Target, DOPA 4,5-dioxygenase from Dipodascaceae: MKDNKPGPNFNANFISYDIHTYYNQNYEGSRQEAKALYDKLVEDFSDEIAKGELNVYDLVDEPAGIHPIGMWEIDFKSPELFSRLVPWYQWNHGNLSVLVHPFSSKGARADHTNHALWIGDRVNLIKDKL

Starting binder, a nanobody: EVQLVESGGGVVQPGGSLRLSCVASRIPFRLDQVAWYRQTPGNQRDWLATIALATFIKYADSVKGRFTVSRDNAKNTVYLQMNSLRPEDTALYYCRDQQYDYWGQGTLVTVSS

Here is the predicted structure of the unmutated complex.
Amino acid sequence: MKDNKPGPNFNANFISYDIHTYYNQNYEGSRQEAKALYDKLVEDFSDEIAKGELNVYDLVDEPAGIHPIGMWEIDFKSPELFSRLVPWYQWNHGNLSVLVHPFSSKGARADHTNHALWIGDRVNLIKDKL
Amino acid sequence: EVQLVESGGGVVQPGGSLRLSCVASRIPFRLDQVAWYRQTPGNQRDWLATIALATFIKYADSVKGRFTVSRDNAKNTVYLQMNSLRPEDTALYYCRDQQYDYWGQGTLVTVSS
Repeated sequence: MKDNKPGPNFNANFISYDIHTYYNQNYEGSRQEAKALYDKLVEDFSDEIAKGELNVYDLVDEPAGIHPIGMWEIDFKSPELFSRLVPWYQWNHGNLSVLVHPFSSKGARADHTNHALWIGDRVNLIKDKL
Repeated sequence: EVQLVESGGGVVQPGGSLRLSCVASRIPFRLDQVAWYRQTPGNQRDWLATIALATFIKYADSVKGRFTVSRDNAKNTVYLQMNSLRPEDTALYYCRDQQYDYWGQGTLVTVSS
């Protein structure tokens, strides 16, 4: 029940963080690399996933919404997880592009642009859908 | 507003079995990442099991081997099969959607001889 009690958060304006991992769904090597990273994250953070501290979503093997290529995502509220996940992605992302962004009071456009951190090459998001 | 609804609780003798169900109050809300918890009076809710993604299933040590979580996607229902029940399994049982943090009101399980 950690989510139902007051606890540490990032700041008054940042509620949570999303991390997106992008891959080219048209190339088998890219899909395989994305699946491998996905499986490694699920294994390495299985306790946090089980207890709902880290949410993980299925690979989306086609463009959707603002995402111009395949991707998968996670979200979490804990600064402790931020401090573990960001270095984990920096070390493990290989050839894949990774977007780290908050969910904030400034809204989705700011969160995916001005507040965005990229690991690896930046992906050009479809911003008119923000 | 989405609420989860648990069902299947009741009174059972030690060694018995029950199957709990978890559904969403509104369609088309999909149950993707669901955890089961239980609570006794005066205590925090204890995590029991999680089913998520295509194949992620994990159990607390206290129930591993006796409880099985499963999902029927066609019915948008998550189950908790509880076998070899013990008096210490007596509790109010909750399901939780972890993506949106929705909870049910709980279903009572009483294991007594």

The target site runs from helical residues (Tyr38, Val42, Ser46, Asp47, Ile49, Ala50, Lys51) through loop residues Gly52 and Leu54 to a strand (Asn55, Val56, Tyr57) and Asp58 beyond it. Numbering is sequential along each chain, not by an antibody scheme, and every mutation is in the binder. However plausible they look, all structures and binding effects here are computed, not measured.

## Step 1: Positions 53 and 99

In CDR2, Leu53 rests on target Val56 and Tyr57, and in CDR3, Gln99 also meets Tyr57. What follows from leucine 53 to phenylalanine with glutamine 99 to glutamate?

Result: The pair is expected to reduce affinity greatly, and no reliable complex emerges. Either the larger ring or the negative charge could be responsible.

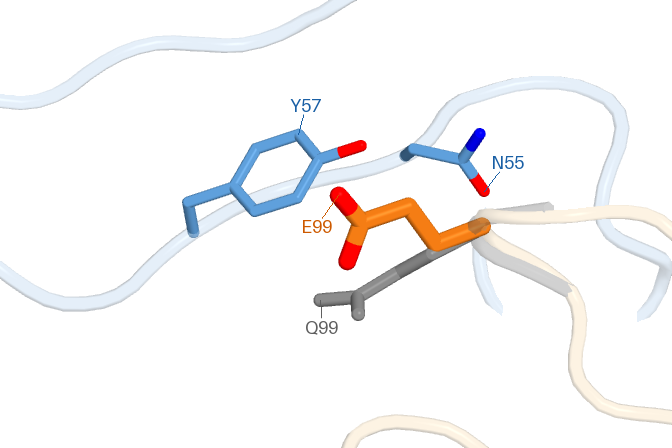
Glutamine 99 to glutamate, overlaid on the earlier pose near target Asn55 and Tyr57, with the old side chain gray, the new orange and the target blue. Dashes in these pictures mark polar contacts in a single prediction; the text goes by what most predictions agree on, which may be fewer bonds.

## Step 2: Position 96

Arg96 of CDR3 hydrogen-bonds to the backbone of target Lys51. How does arginine 96 to asparagine fare?

Result: The calculation disfavors it. Asn96 keeps no steady contact, probably being too short, and binder Gln98 trades a backbone bond to target Gly52 for one to Ala50.

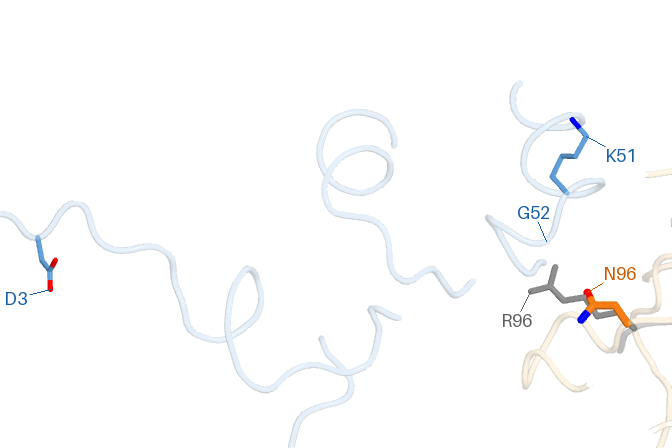
Arginine 96 to asparagine, with target Asp3, Lys51 and Gly52.

## Step 3: Position 50

Thr50 of CDR2 lies against target Ala50 and hydrogen-bonds to its backbone. What does threonine 50 to alanine do?

Result: It is predicted to be severely damaging, leaving the binding mode uncertain. Losing the hydroxyl and some packing is the likely cause.

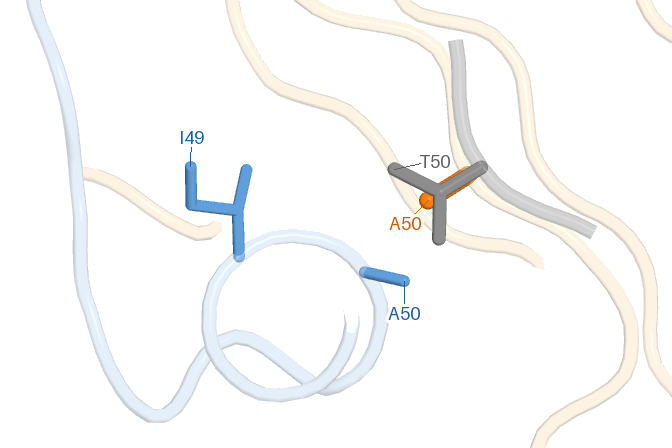
Threonine 50 to alanine, with target Ile49 and Ala50.

## Step 4: Position 50 again

What about threonine 50 to methionine, a longer side chain facing the same target Ala50?

Result: This is strongly disfavored, with no dependable placement. Methionine also lacks a hydroxyl, and nonpolar bulk apparently cannot replace it.

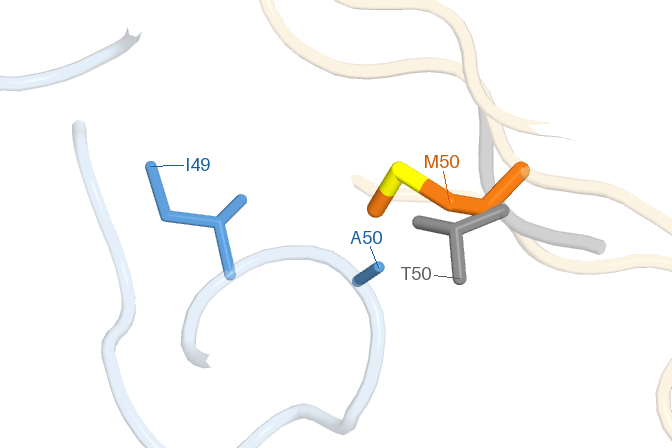
Threonine 50 to methionine, with target Ile49 and Ala50.

## Step 5: Positions 53 and 100

Leu53 covers target Val56 and Tyr57, while Tyr100 of CDR3 has no lasting contact. How do leucine 53 to glycine and tyrosine 100 to aspartate fare together?

Result: They are expected to enhance affinity, and this becomes the current lead. Gly53 only grazes the target and Asp100 has no steady partner, but the pose shifts. Gln33 of CDR1 gains backbone bonds to target Ile49 and Leu54 and contact with Asn55, while Gln98 loses its bonds to Ile49 and Gly52. The new seating may explain the gain, though neither mutation can be credited alone.

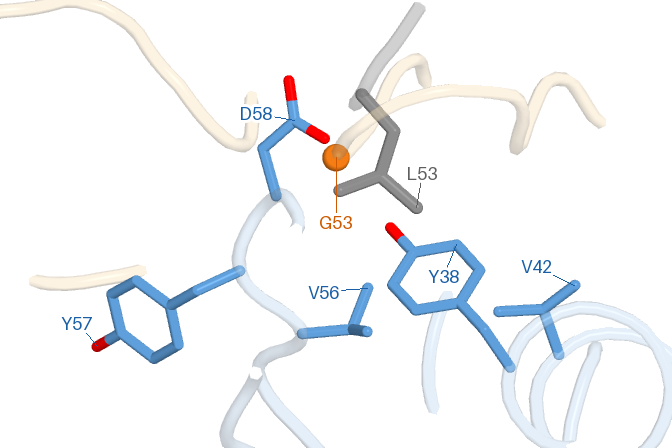
Leucine 53 to glycine, with target Tyr38, Val56, Tyr57 and Asp58.

## Step 6: Positions 35 and 96

Ala35 of CDR1 has no steady partner, and Arg96 now just brushes target Lys51. What comes of alanine 35 to tyrosine with arginine 96 to lysine?

Result: The combination is predicted to be highly damaging, and no trustworthy complex forms. The ring may crowd its neighbors, but the two effects cannot be separated.

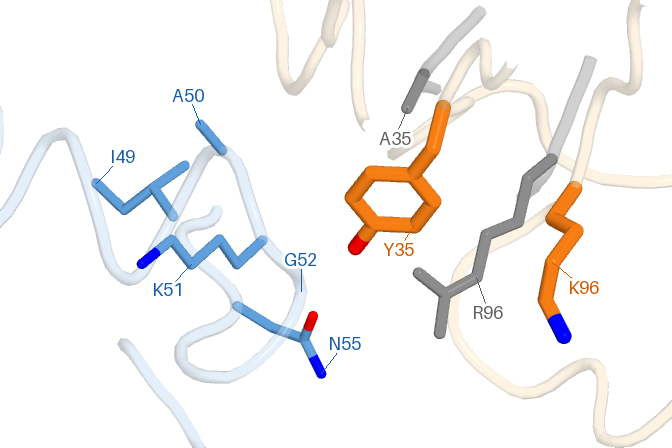
Alanine 35 to tyrosine and arginine 96 to lysine, with target Ala50, Lys51 and Gly52.

## Step 7: Position 54

Ala54 of CDR2 touches target Tyr38 and bonds to it through its own backbone. What happens with alanine 54 to lysine?

Result: It is predicted to be tolerated, without gain, so the current lead stays. Lys54 packs and makes its backbone bond with target Asp58 instead. Binder Gln98 and Gln99 gain hydrogen bonds while Gln33 loses two, which may even out.

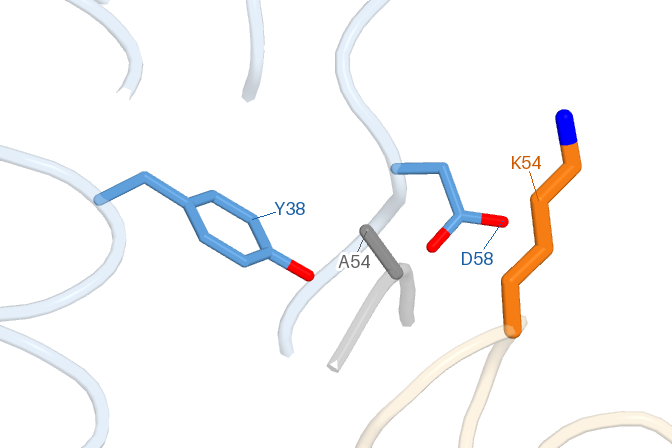
Alanine 54 to lysine, with target Tyr38 and Asp58.

## Step 8: Position 52

Ala52 of CDR2 lightly touches target Tyr38, Ile49 and Val56. Where does alanine 52 to glycine lead?

Result: It is expected to reduce affinity. Those contacts fade, as does the bond from binder Ala54 to target Tyr38, perhaps because glycine loosens the loop.

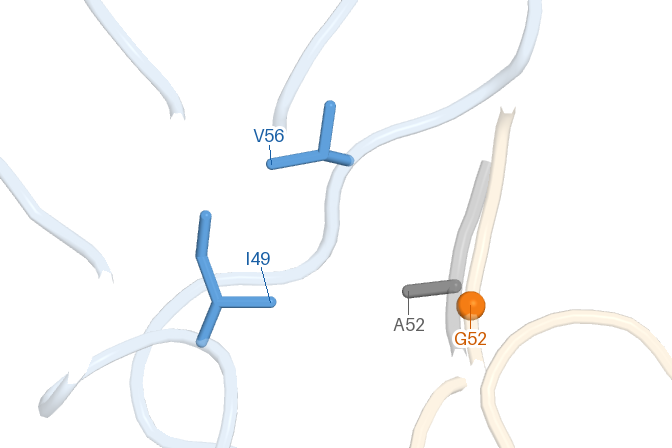
Alanine 52 to glycine, with target Ile49 and Val56.

## Step 9: Positions 50 and 56

Thr50 bonds to target Ala50, and Phe56 of CDR2 covers Ser46, Ile49 and Ala50. How do threonine 50 to serine and phenylalanine 56 to leucine compare?

Result: The calculation strongly disfavors them and cannot place the binder with confidence. Serine keeps a hydroxyl, but both side chains shrink, possibly leaving the helix poorly covered.

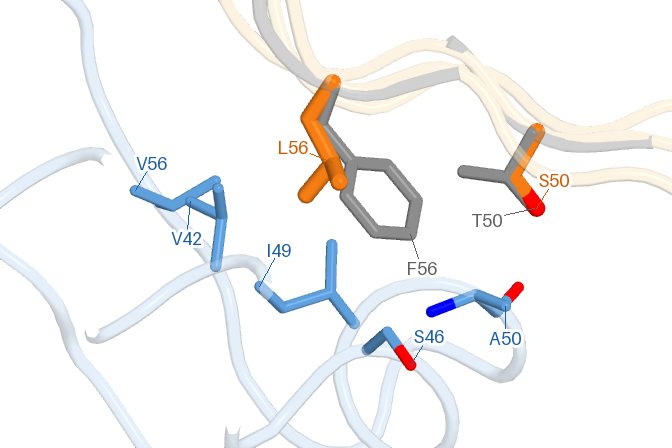
Phenylalanine 56 to leucine and threonine 50 to serine, overlaid on the earlier pose near target Ser46, Ile49 and Ala50.

## Step 10: Position 98

Gln98 hydrogen-bonds to the backbone of target Ala50 and touches Gly52. What does glutamine 98 to tyrosine bring?

Result: It is predicted to be advantageous and joins the current lead. Tyr98 keeps the bond while packing against target Ala50, Lys51 and Gly52. The ring probably helps by covering more of the helix end.

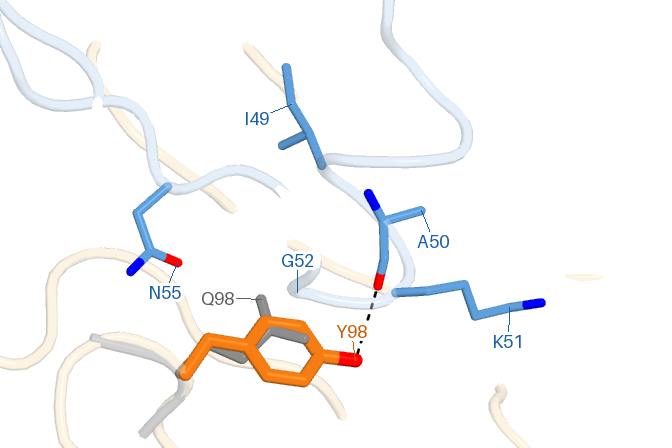
Glutamine 98 to tyrosine, with target Ala50, Lys51 and Gly52.

## Step 11: Position 54 again

Ala54 now makes backbone bonds to target Tyr38 and Asp58 and packs against Tyr38. How does alanine 54 to lysine fare here?

Result: Predicted affinity is essentially unchanged, and alanine stays. Lys54 merely skims target Asp58, suggesting these contacts contribute little.

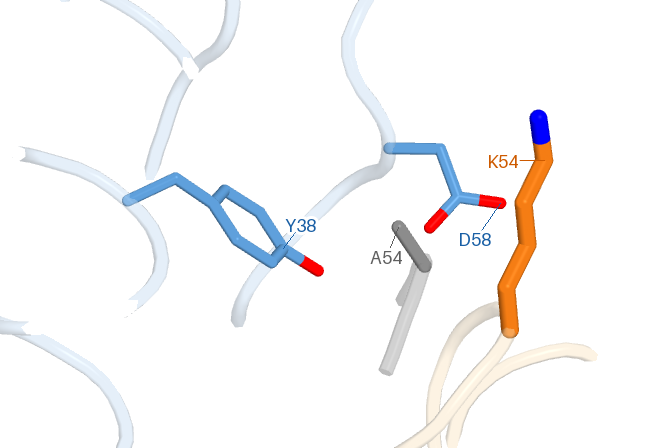
Alanine 54 to lysine, with target Tyr38 and Asp58.

## Step 12: Positions 58 and 98

Lys58 of CDR2 forms a salt bridge with target Asp47 and a hydrogen bond with Ser46, while Tyr98 bonds to Ala50. What follows from lysine 58 to glutamate with tyrosine 98 to phenylalanine?

Result: They are expected to reduce affinity sharply, with no credible docking. Glutamate would repel target Asp47, and phenylalanine lacks the bonding hydroxyl. Either could matter.

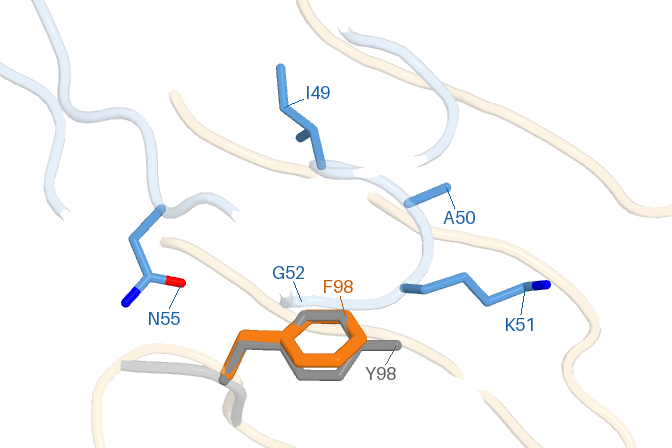
Tyrosine 98 to phenylalanine, overlaid on the earlier pose near target Ala50, Lys51 and Gly52.

## Step 13: Positions 50 and 98

Thr50 and Tyr98 both bond to the backbone of target Ala50. What about threonine 50 to glutamate with tyrosine 98 to glutamine?

Result: This is heavily disfavored, and the complex is unresolved. Earlier leads dock with Gln98, so suspicion falls on glutamate, which cannot ordinarily donate a hydrogen bond to a backbone carbonyl.

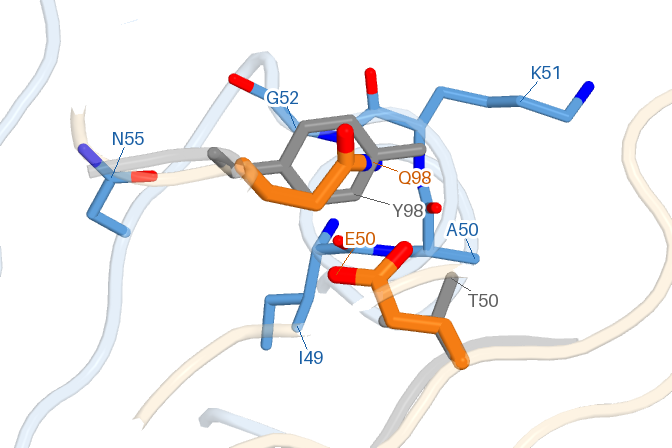
Tyrosine 98 to glutamine and threonine 50 to glutamate, overlaid on the earlier pose near target Ile49, Ala50 and Lys51.

## Step 14: Position 33

Gln33 bonds to the backbone of target Ile49, Leu54 and Val56 and touches Asn55. What does glutamine 33 to tyrosine do?

Result: It is predicted to be very damaging, with no settled binding mode. A bulky ring with one hydroxyl probably cannot reproduce the amide's network.

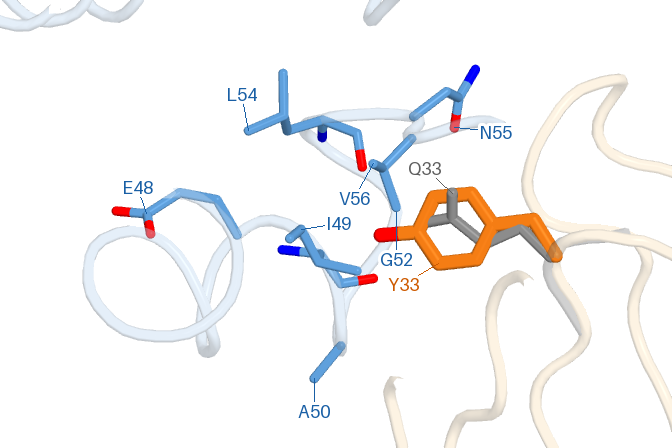
Glutamine 33 to tyrosine, overlaid on the earlier pose near target Ile49, Leu54, Asn55 and Val56.

## Step 15: Positions 32 and 101

Asp32 of CDR1 sits near the like-charged target Asp58, and Asp101 of CDR3 grazes target Asp3. How do aspartate 32 to threonine and aspartate 101 to phenylalanine fare?

Result: The calculation disfavors them by a wide margin. Thr32 brushes target Tyr57 and Phe101 brushes Lys77. The contacts do not explain the loss.

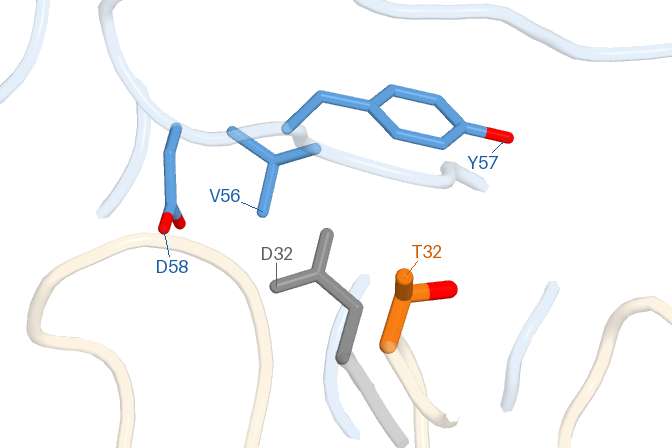
Aspartate 32 to threonine, with target Val56, Tyr57 and Asp58.

## Step 16: Positions 53 and 99 again

Gly53 hardly meets the target, while Gln99 rests on its Asn55 and Tyr57. What comes of glycine 53 to leucine with glutamine 99 to arginine?

Result: The pair is expected to enhance affinity and enters the current lead. Leu53 again covers target Val56 and Tyr57, and Arg99 keeps glutamine's packing while adding a bond to the Val56 backbone. Binder Phe56 and Lys58 gain packing on target Val42 and Asp47 respectively, though Ala54 loses its contacts. A fuller grip on the strand is a plausible reason, and either mutation may supply it.

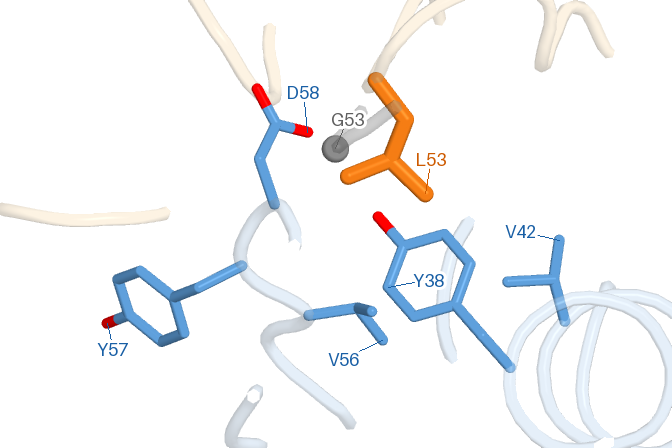
Glycine 53 to leucine, with target Tyr38, Val56 and Tyr57.

## Step 17: Positions 50 and 53

Thr50 bonds to target Ala50, and Leu53 lies on Val56 and Tyr57. What happens with threonine 50 to tryptophan and leucine 53 to tyrosine?

Result: They are expected to reduce affinity drastically, and no convincing complex appears. Either ring may be too large for its place.

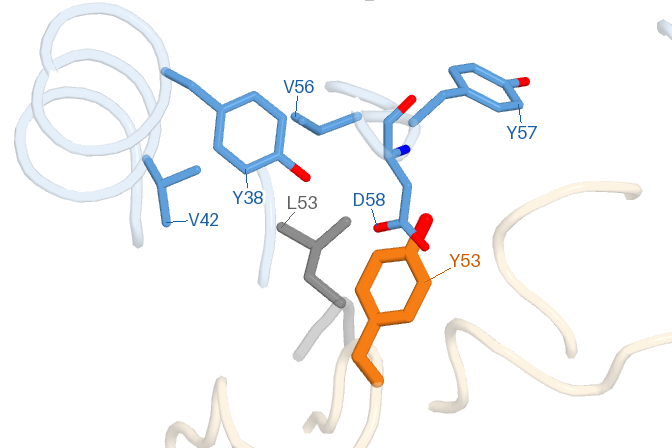
Leucine 53 to tyrosine, overlaid on the earlier pose near target Tyr38, Val56 and Tyr57.

## What the predictions favor

The best design comes from step 16: EVQLVESGGGVVQPGGSLRLSCVASRIPFRLDQVAWYRQTPGNQRDWLATIALATFIKYADSVKGRFTVSRDNAKNTVYLQMNSLRPEDTALYYCRDYRDDYWGQGTLVTVSS

It differs from the start by glutamine 98 to tyrosine, glutamine 99 to arginine and tyrosine 100 to aspartate. Its modelled interface is confident, and its predicted binding is far better.

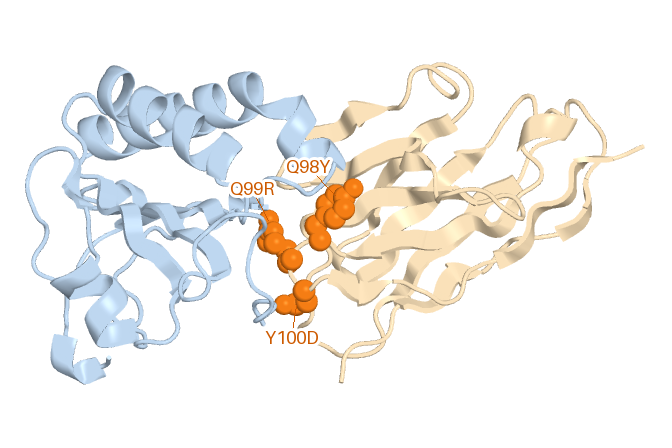
The final complex, target pale blue and binder pale orange, with side chains that differ from the start as orange spheres.

The predictions favor side chains that hydrogen-bond to the target's exposed backbone. Binder Thr50, Tyr98 and framework Trp47 all bond to and pack around target Ala50. The amide of Gln33 ties together target Ile49, Leu54 and Val56, and the long Arg99 reaches Val56 too. Around these, the favored design sets aromatic Phe56 on the helix, aliphatic Leu53 on the strand and positive Lys58 opposite target Asp47.

Position 54 accepts alanine or lysine, while Asp100 is never tested alone. The calculations advise against replacing Thr50, putting tyrosine at 33, or shortening Ala52 or Arg96. Rings at 35 or 53, glutamate at 58 or 99, leucine at 56 and removal of the aspartates at 32 and 101 also warrant caution, though these are disfavored only in paired mutations.